# Mutating a minibinder against UPF0102 protein CO102_01270

The target was UPF0102 protein CO102_01270 from Candidatus Brennerbacteria.

Target sequence: MKNDIGALGEGAAVQFLKRKGYTIVARNFRTKIGELDIICRKGDTIIFVEVKALQMYGADTPDNDFLPEMHFTPSKFHKMQRTALLYCKQNRINPECSMRFDLIAIDADENGNAKDIRHYENLGE

Starting binder sequence: MPADEDRSVRAVAAEFLRSGAWREMSDEEFERALARIAPRLGPMGPFINRVFRDQRERWRRRARRRR

In silico complex, binder last:
Amino acid sequence: MKNDIGALGEGAAVQFLKRKGYTIVARNFRTKIGELDIICRKGDTIIFVEVKALQMYGADTPDNDFLPEMHFTPSKFHKMQRTALLYCKQNRINPECSMRFDLIAIDADENGNAKDIRHYENLGE
Amino acid sequence: MPADEDRSVRAVAAEFLRSGAWREMSDEEFERALARIAPRLGPMGPFINRVFRDQRERWRRRARRRR
Repeated sequence: MKNDIGALGEGAAVQFLKRKGYTIVARNFRTKIGELDIICRKGDTIIFVEVKALQMYGADTPDNDFLPEMHFTPSKFHKMQRTALLYCKQNRINPECSMRFDLIAIDADENGNAKDIRHYENLGE
Repeated sequence: MPADEDRSVRAVAAEFLRSGAWREMSDEEFERALARIAPRLGPMGPFINRVFRDQRERWRRRARRRR
């Protein structure tokens, strides 16, 4: 049980979403075709959230690998959408419920503590 | 095919960020630059542009704080 930046980041994202008024429905939903990190609700909307976290080392260097956002790819988004449809079918989610896809990007310090959290709502827009 | 799209989008984004020019552009130049690269980003364009805007605003906040 070591500093898994992904696991620590996901925990921080859950707390962040709770503070913003989201209700957490499920975490780490896994299938053969993909994975969903966090599934939450707000009002009549079910929201599927991807979490990307990277450790910072001080210097503010603009690099693809520096930004956790850049690790969220078209391939990942496609898988996320397909997996979300499967989740809704398996859990008999009302087909008239609005679906939304979000990203939470986290800059973490060397200890895994979240230093900055960025929430990108409604990725399909 | 999806791996190719991932690489293409990542390359376009990396090129833009690595240039550094986005930091010093006027707001108008910046938005024009985003519009020029958006077709190369495909469906990810709107998301990537939001990332670039956020990065520029973070840079500008840091620059203001160094006074």

All structures and effects described here are unverified predictions from a structural model, not measurements.

## 1. R18V and V51W

Consider binder mutations R18V and V51W. Relative to the starting design, predicted affinity was greatly lowered, and the variant had no reliable placement. R18 in helix 1 had only grazed target P62, whereas V51 in helix 3 had nestled against target E69, M70 and Y120. Tryptophan may have been too bulky there, though it was not tested alone.

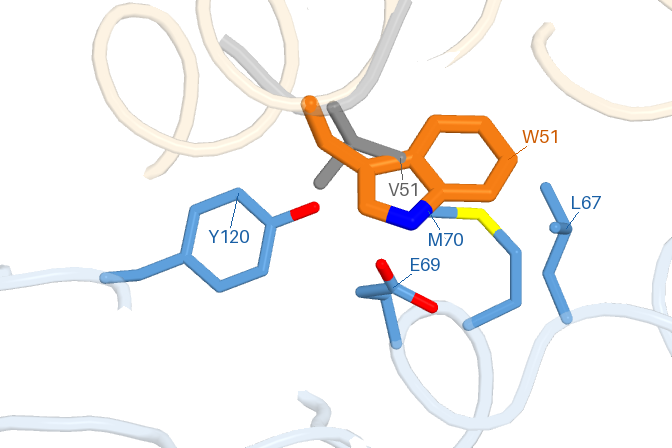
V51W overlaid on the earlier design's pose, with the old side chain gray, the new one orange, and target L67, E69, M70 and Y120 blue. Here and below, any dashes link polar atoms that lie close in one sampled model; the text follows the consensus of the predictions, so the two can differ.

## 2. R50Y

Predicted binding to the target after R50Y was sharply reduced. The helix 3 arginine had lain against target Y120 and hydrogen-bonded to the backbone of E121. The variant's position was uncertain, but a rigid ring plausibly could not match arginine's flexible reach.

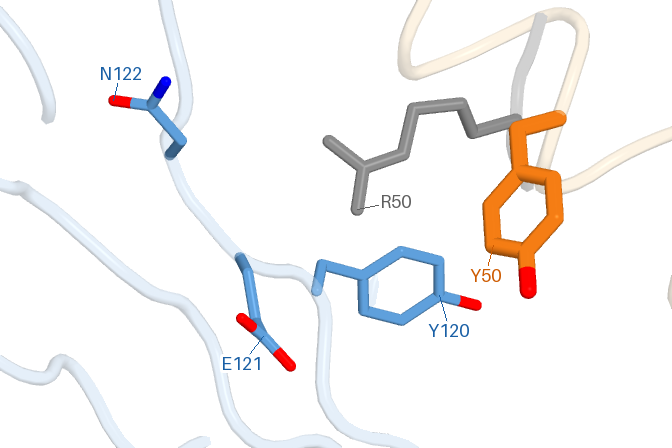
R50Y with target Y120, E121 and N122.

## 3. R10E and R58T

Modelled binding after R10E and R58T was weaker. Binder R10 had formed a salt bridge with target D65 and hydrogen bonds with N64 and M70, while R58 had paired with target D107 and D116. Neither replacement kept a steady contact. Removing positive charges beside these acidic patches probably contributed.

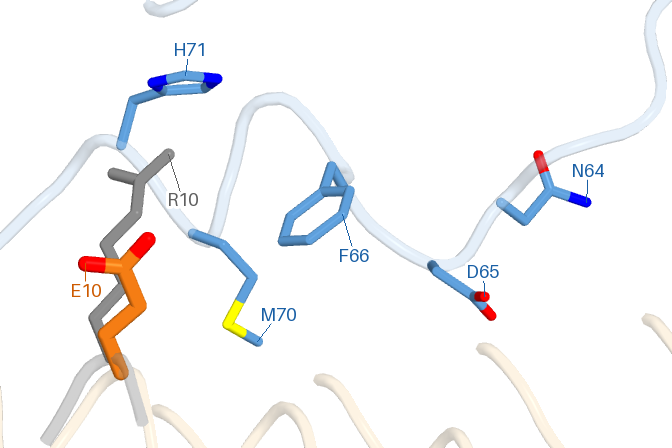
R10E with target N64, D65, F66, M70 and H71.

## 4. L17E, R18W and R62H

The predicted interaction between the target and the L17E, R18W, R62H variant suffered. E17 put a negative charge near target D65, a likely repulsion, and W18 found no lasting partner. H62 rested on target P62, giving up arginine's salt bridge to target D60. Binder D6 also lost its contacts with target T73.

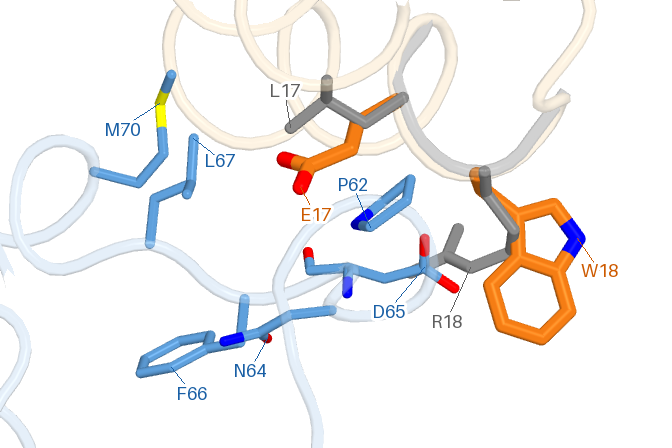
L17E and R18W with target P62, N64, D65, F66, L67 and M70.

## 5. E5D, R58Y and R62M

Consider E5D, R58Y and R62M. Computed affinity fell far below that of the current lead, still the starting design, and no dependable pose emerged. E5 had leaned on target P74, and the two helix 3 arginines had bridged to target D60, D107 and D116. Neutralizing both may have removed useful attraction.

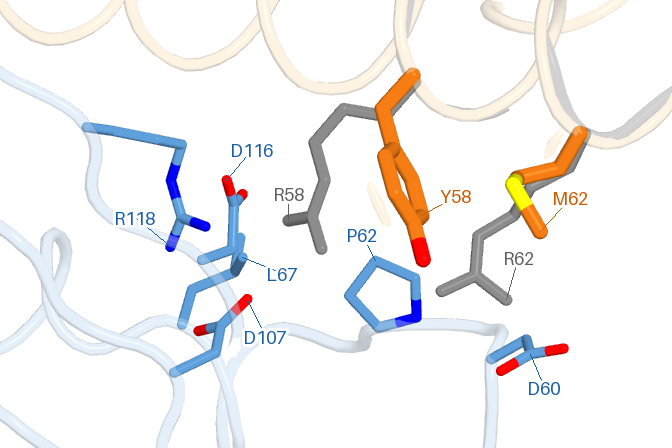
R58Y and R62M with target D60, P62, L67, D107, D116 and R118.

## 6. Q55H

Predicted binding after Q55H was improved, and this variant became the current lead. Both side chains sat against target L67, and the flat histidine ring may have covered that leucine better. The contacts did not clearly explain the gain, since binder R10 lost its links to target N64 and D65, and R58 its bridge to D107.

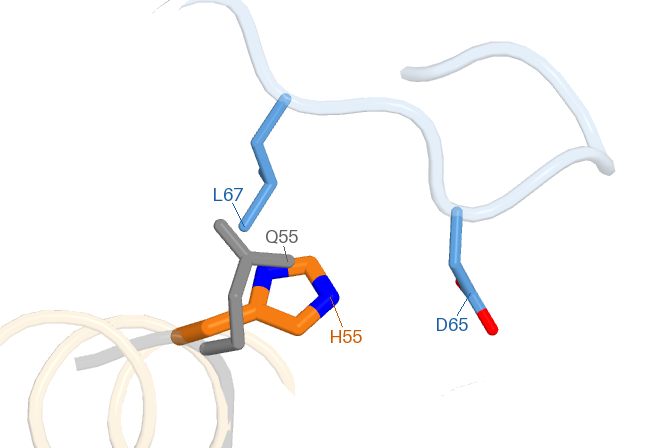
Q55H with target D65 and L67.

## 7. V9D and L17Y

Modelled binding after V9D and L17Y was much weaker. V9 had packed against target P74, but aspartate, a poor match for that nonpolar ring, made no stable contact. Y17 settled on target L67, which leucine had only brushed. Despite some new packing elsewhere, binder D6 lost its hydrogen bonds to target T73 and S75, suggesting that helix 1 had shifted.

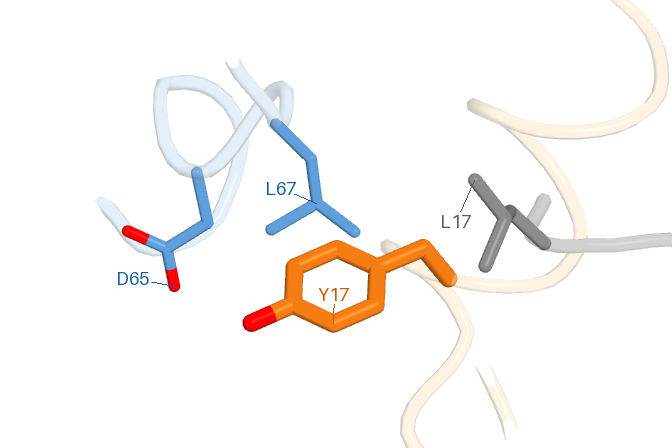
L17Y with target D65 and L67.

## 8. D6S and R58E

The computed interaction with the D6S, R58E variant suffered badly, leaving its placement uncertain. Binder D6 had hydrogen-bonded to target T73 and the S75 backbone, which a short, neutral serine might do less well. R58E reversed the charge facing target D116, potentially turning attraction into repulsion.

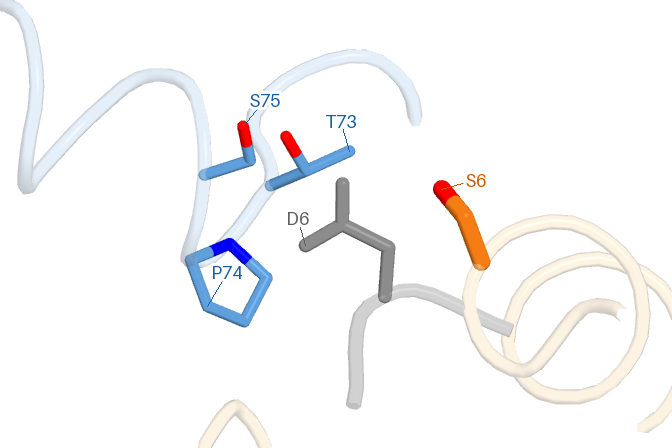
D6S with target T73, P74 and S75.

## 9. D6E, R10G and R62S

Consider D6E, R10G and R62S. Against the current lead, predicted affinity was lowered. The longer E6 kept the backbone hydrogen bond to target S75 but traded T73 for packing on P74. Both arginines had been marginal in this lead, and their replacements held no steady contact. Glycine may also have loosened helix 1.

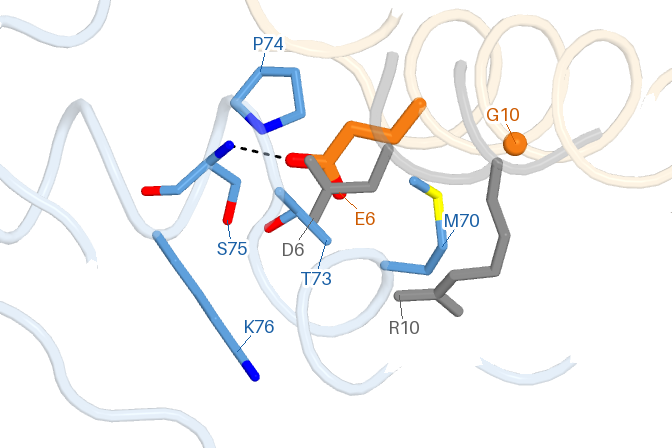
D6E and R10G with target M70, T73, P74, S75 and K76.

## 10. D6N, V51A and D54E

Expected binding to the target after D6N, V51A and D54E was reduced. N6 still touched target T73 but lacked aspartate's hydrogen bonds. The smaller A51 kept target E69 and Y120 but no longer reached M70. E54 lay against target R118, losing D54's hydrogen bond to Y120. Any of these losses could have mattered.

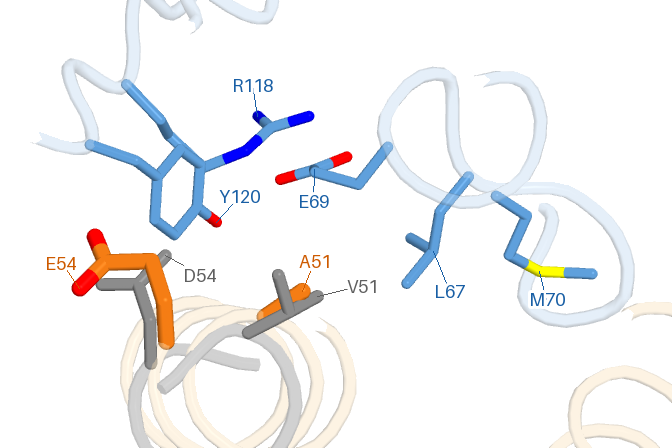
V51A and D54E with target L67, E69, M70, R118 and Y120.

## 11. R50Y

Predicted binding after R50Y, now made alongside H55, was far weaker. In the current lead, R50 had hydrogen-bonded to the backbone of target E121 and N122. Tyrosine only stacked against target Y120, and binder D54 lost its hydrogen bond to that residue. Ring packing apparently could not replace these polar contacts.

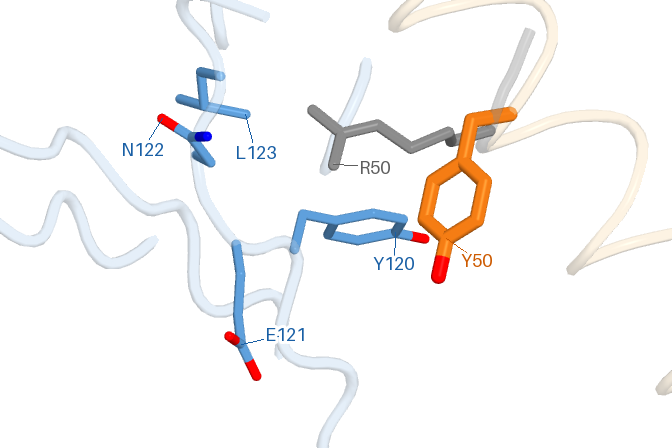
R50Y with target Y120, E121, N122 and L123.

## 12. D6N and R23D

The modelled interaction with the D6N, R23D variant suffered heavily. N6 again touched target T73 without hydrogen-bonding to it or to S75. In a binder loop, R23 had formed a salt bridge with target D65, which the like-charged D23 could not keep. Both losses probably counted, but their shares were unknown.

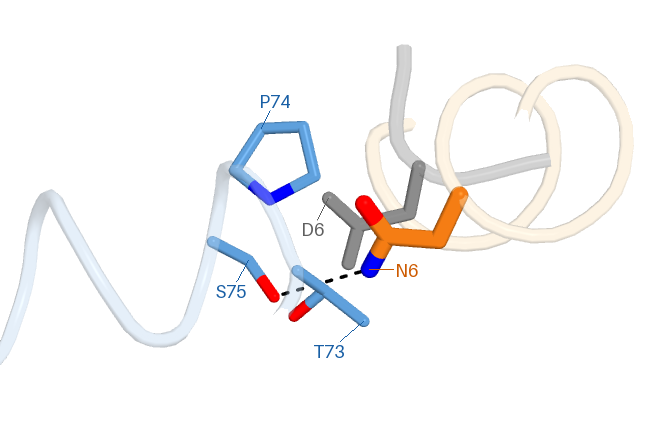
D6N with target T73, P74 and S75.

## 13. A3T and I48L

Consider A3T and I48L. Relative to the current lead, predicted affinity was raised, and both were carried forward with H55. Neither original residue had a steady contact in that lead. T3 just brushed target S75, while L48 in helix 3 reached target M70. That hydrophobic contact was a plausible, unproven source of the gain, which came although binder D6 lost its hydrogen bond to T73.

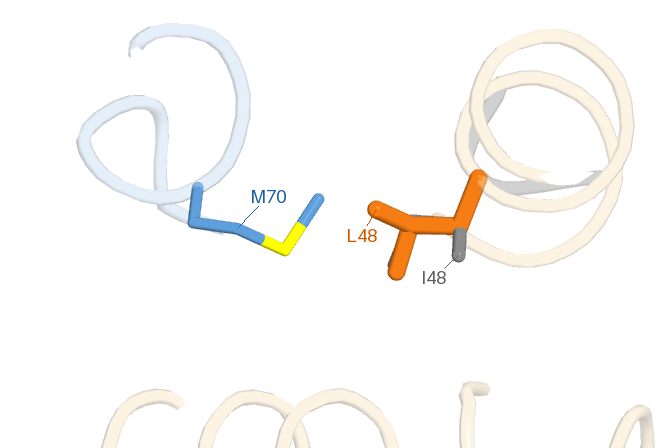
I48L with target M70.

## 14. R10Q, P43E and N49H

Computed binding after R10Q, P43E and N49H was improved, and all three joined the current lead. None of the replaced residues had been steadily engaged. Q10 hydrogen-bonded to the backbone of target M70 and lay against T73. E43, in a loop, hydrogen-bonded to target H78, while H49 found no regular partner.

Elsewhere, binder D6 regained its bond to target T73, L17 packed against L67 and R58 bridged to D116, although L48 left M70. The added polar contacts likely helped, but no single mutation could be credited.

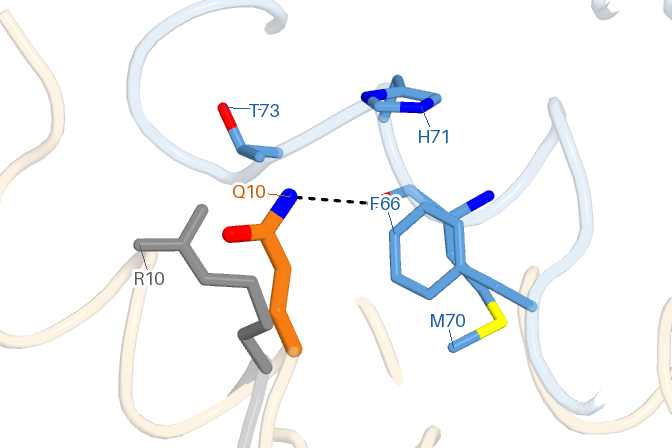
R10Q with target F66, M70, H71 and T73.

## 15. R50Y, V51K and D54F

Predicted binding after R50Y, V51K and D54F was much weaker, with no trustworthy pose. All three helix 3 positions had faced target Y120, though D54 only lightly. Two rings and a long, charged lysine may have crowded this patch, and R50Y had already fared poorly alone.

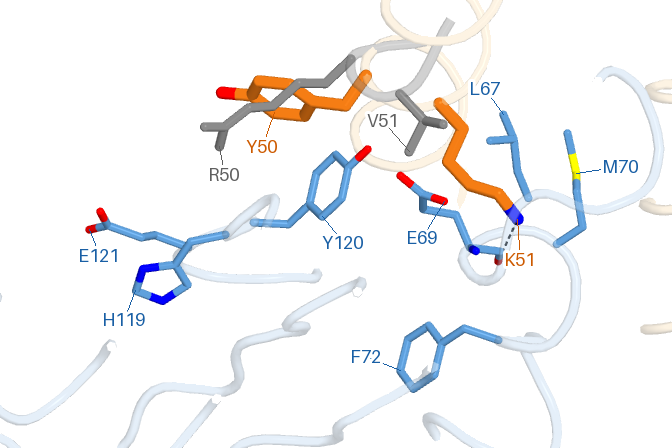
V51K and R50Y with target L67, E69, M70, F72, H119, Y120 and E121.

## 16. D6W

The predicted interaction between the target and the D6W variant suffered greatly. Tryptophan lay against target T73 and P74 but lost all of aspartate's hydrogen bonds to T73 and S75. Binder E5, Q10 and L17 each lost a packing contact too, suggesting that the large ring had displaced helix 1.

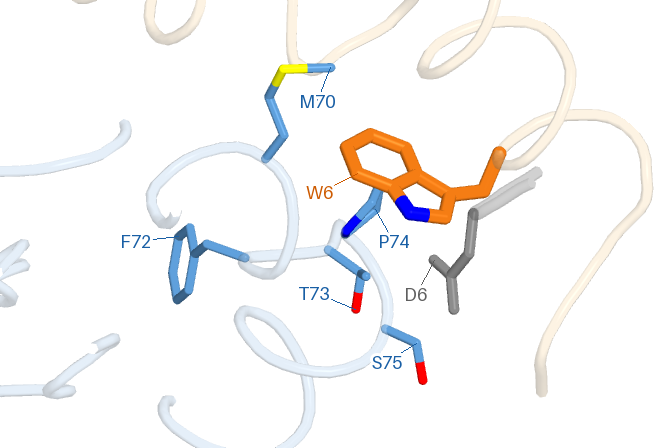
D6W with target M70, F72, T73, P74 and S75.

## The best design and what the predictions favored

Variant 14 was best overall, carrying A3T, R10Q, P43E, I48L, N49H and Q55H. It had a confidently modelled interface and was predicted to bind far better than the starting design.

Final binder sequence: MPTDEDRSVQAVAAEFLRSGAWREMSDEEFERALARIAPRLGEMGPFLHRVFRDHRERWRRRARRRR

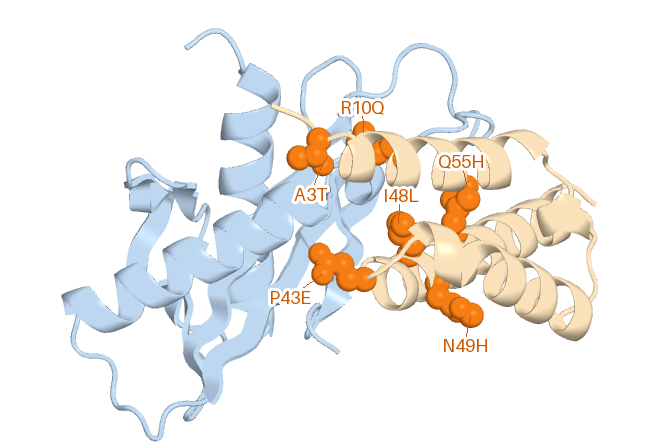
The whole final complex, with the target pale blue, the binder pale orange, and side chains that differ from the start as orange spheres.

On helix 1, the predictions favored aspartate at binder position 6, hydrogen-bonding to target T73 and S75. Every substitution there was in a poorer variant, though only tryptophan was tested alone. Binder A13 and L17 supplied nonpolar packing around target M70 and L67. Polar Q10 and loop residue E43, introduced together, added hydrogen bonds to target M70 and H78.

On helix 3, binder M44 and F47, never mutated, formed the hydrophobic center against target F72, P74, L103, Y120 and L123. The predictions favored a flexible arginine at position 50 and a compact valine at 51 beside target Y120, histidine at 55 against target L67, and arginine at 58 facing target D116.

The clearest changes to avoid were tryptophan at position 6 and tyrosine at 50. With less certainty, because they came in combinations, the predictions also disfavored resizing V51, removing the positive charge at 58, and placing acidic residues at 9, beside target P74, or at 10, 17 and 23, near target D65.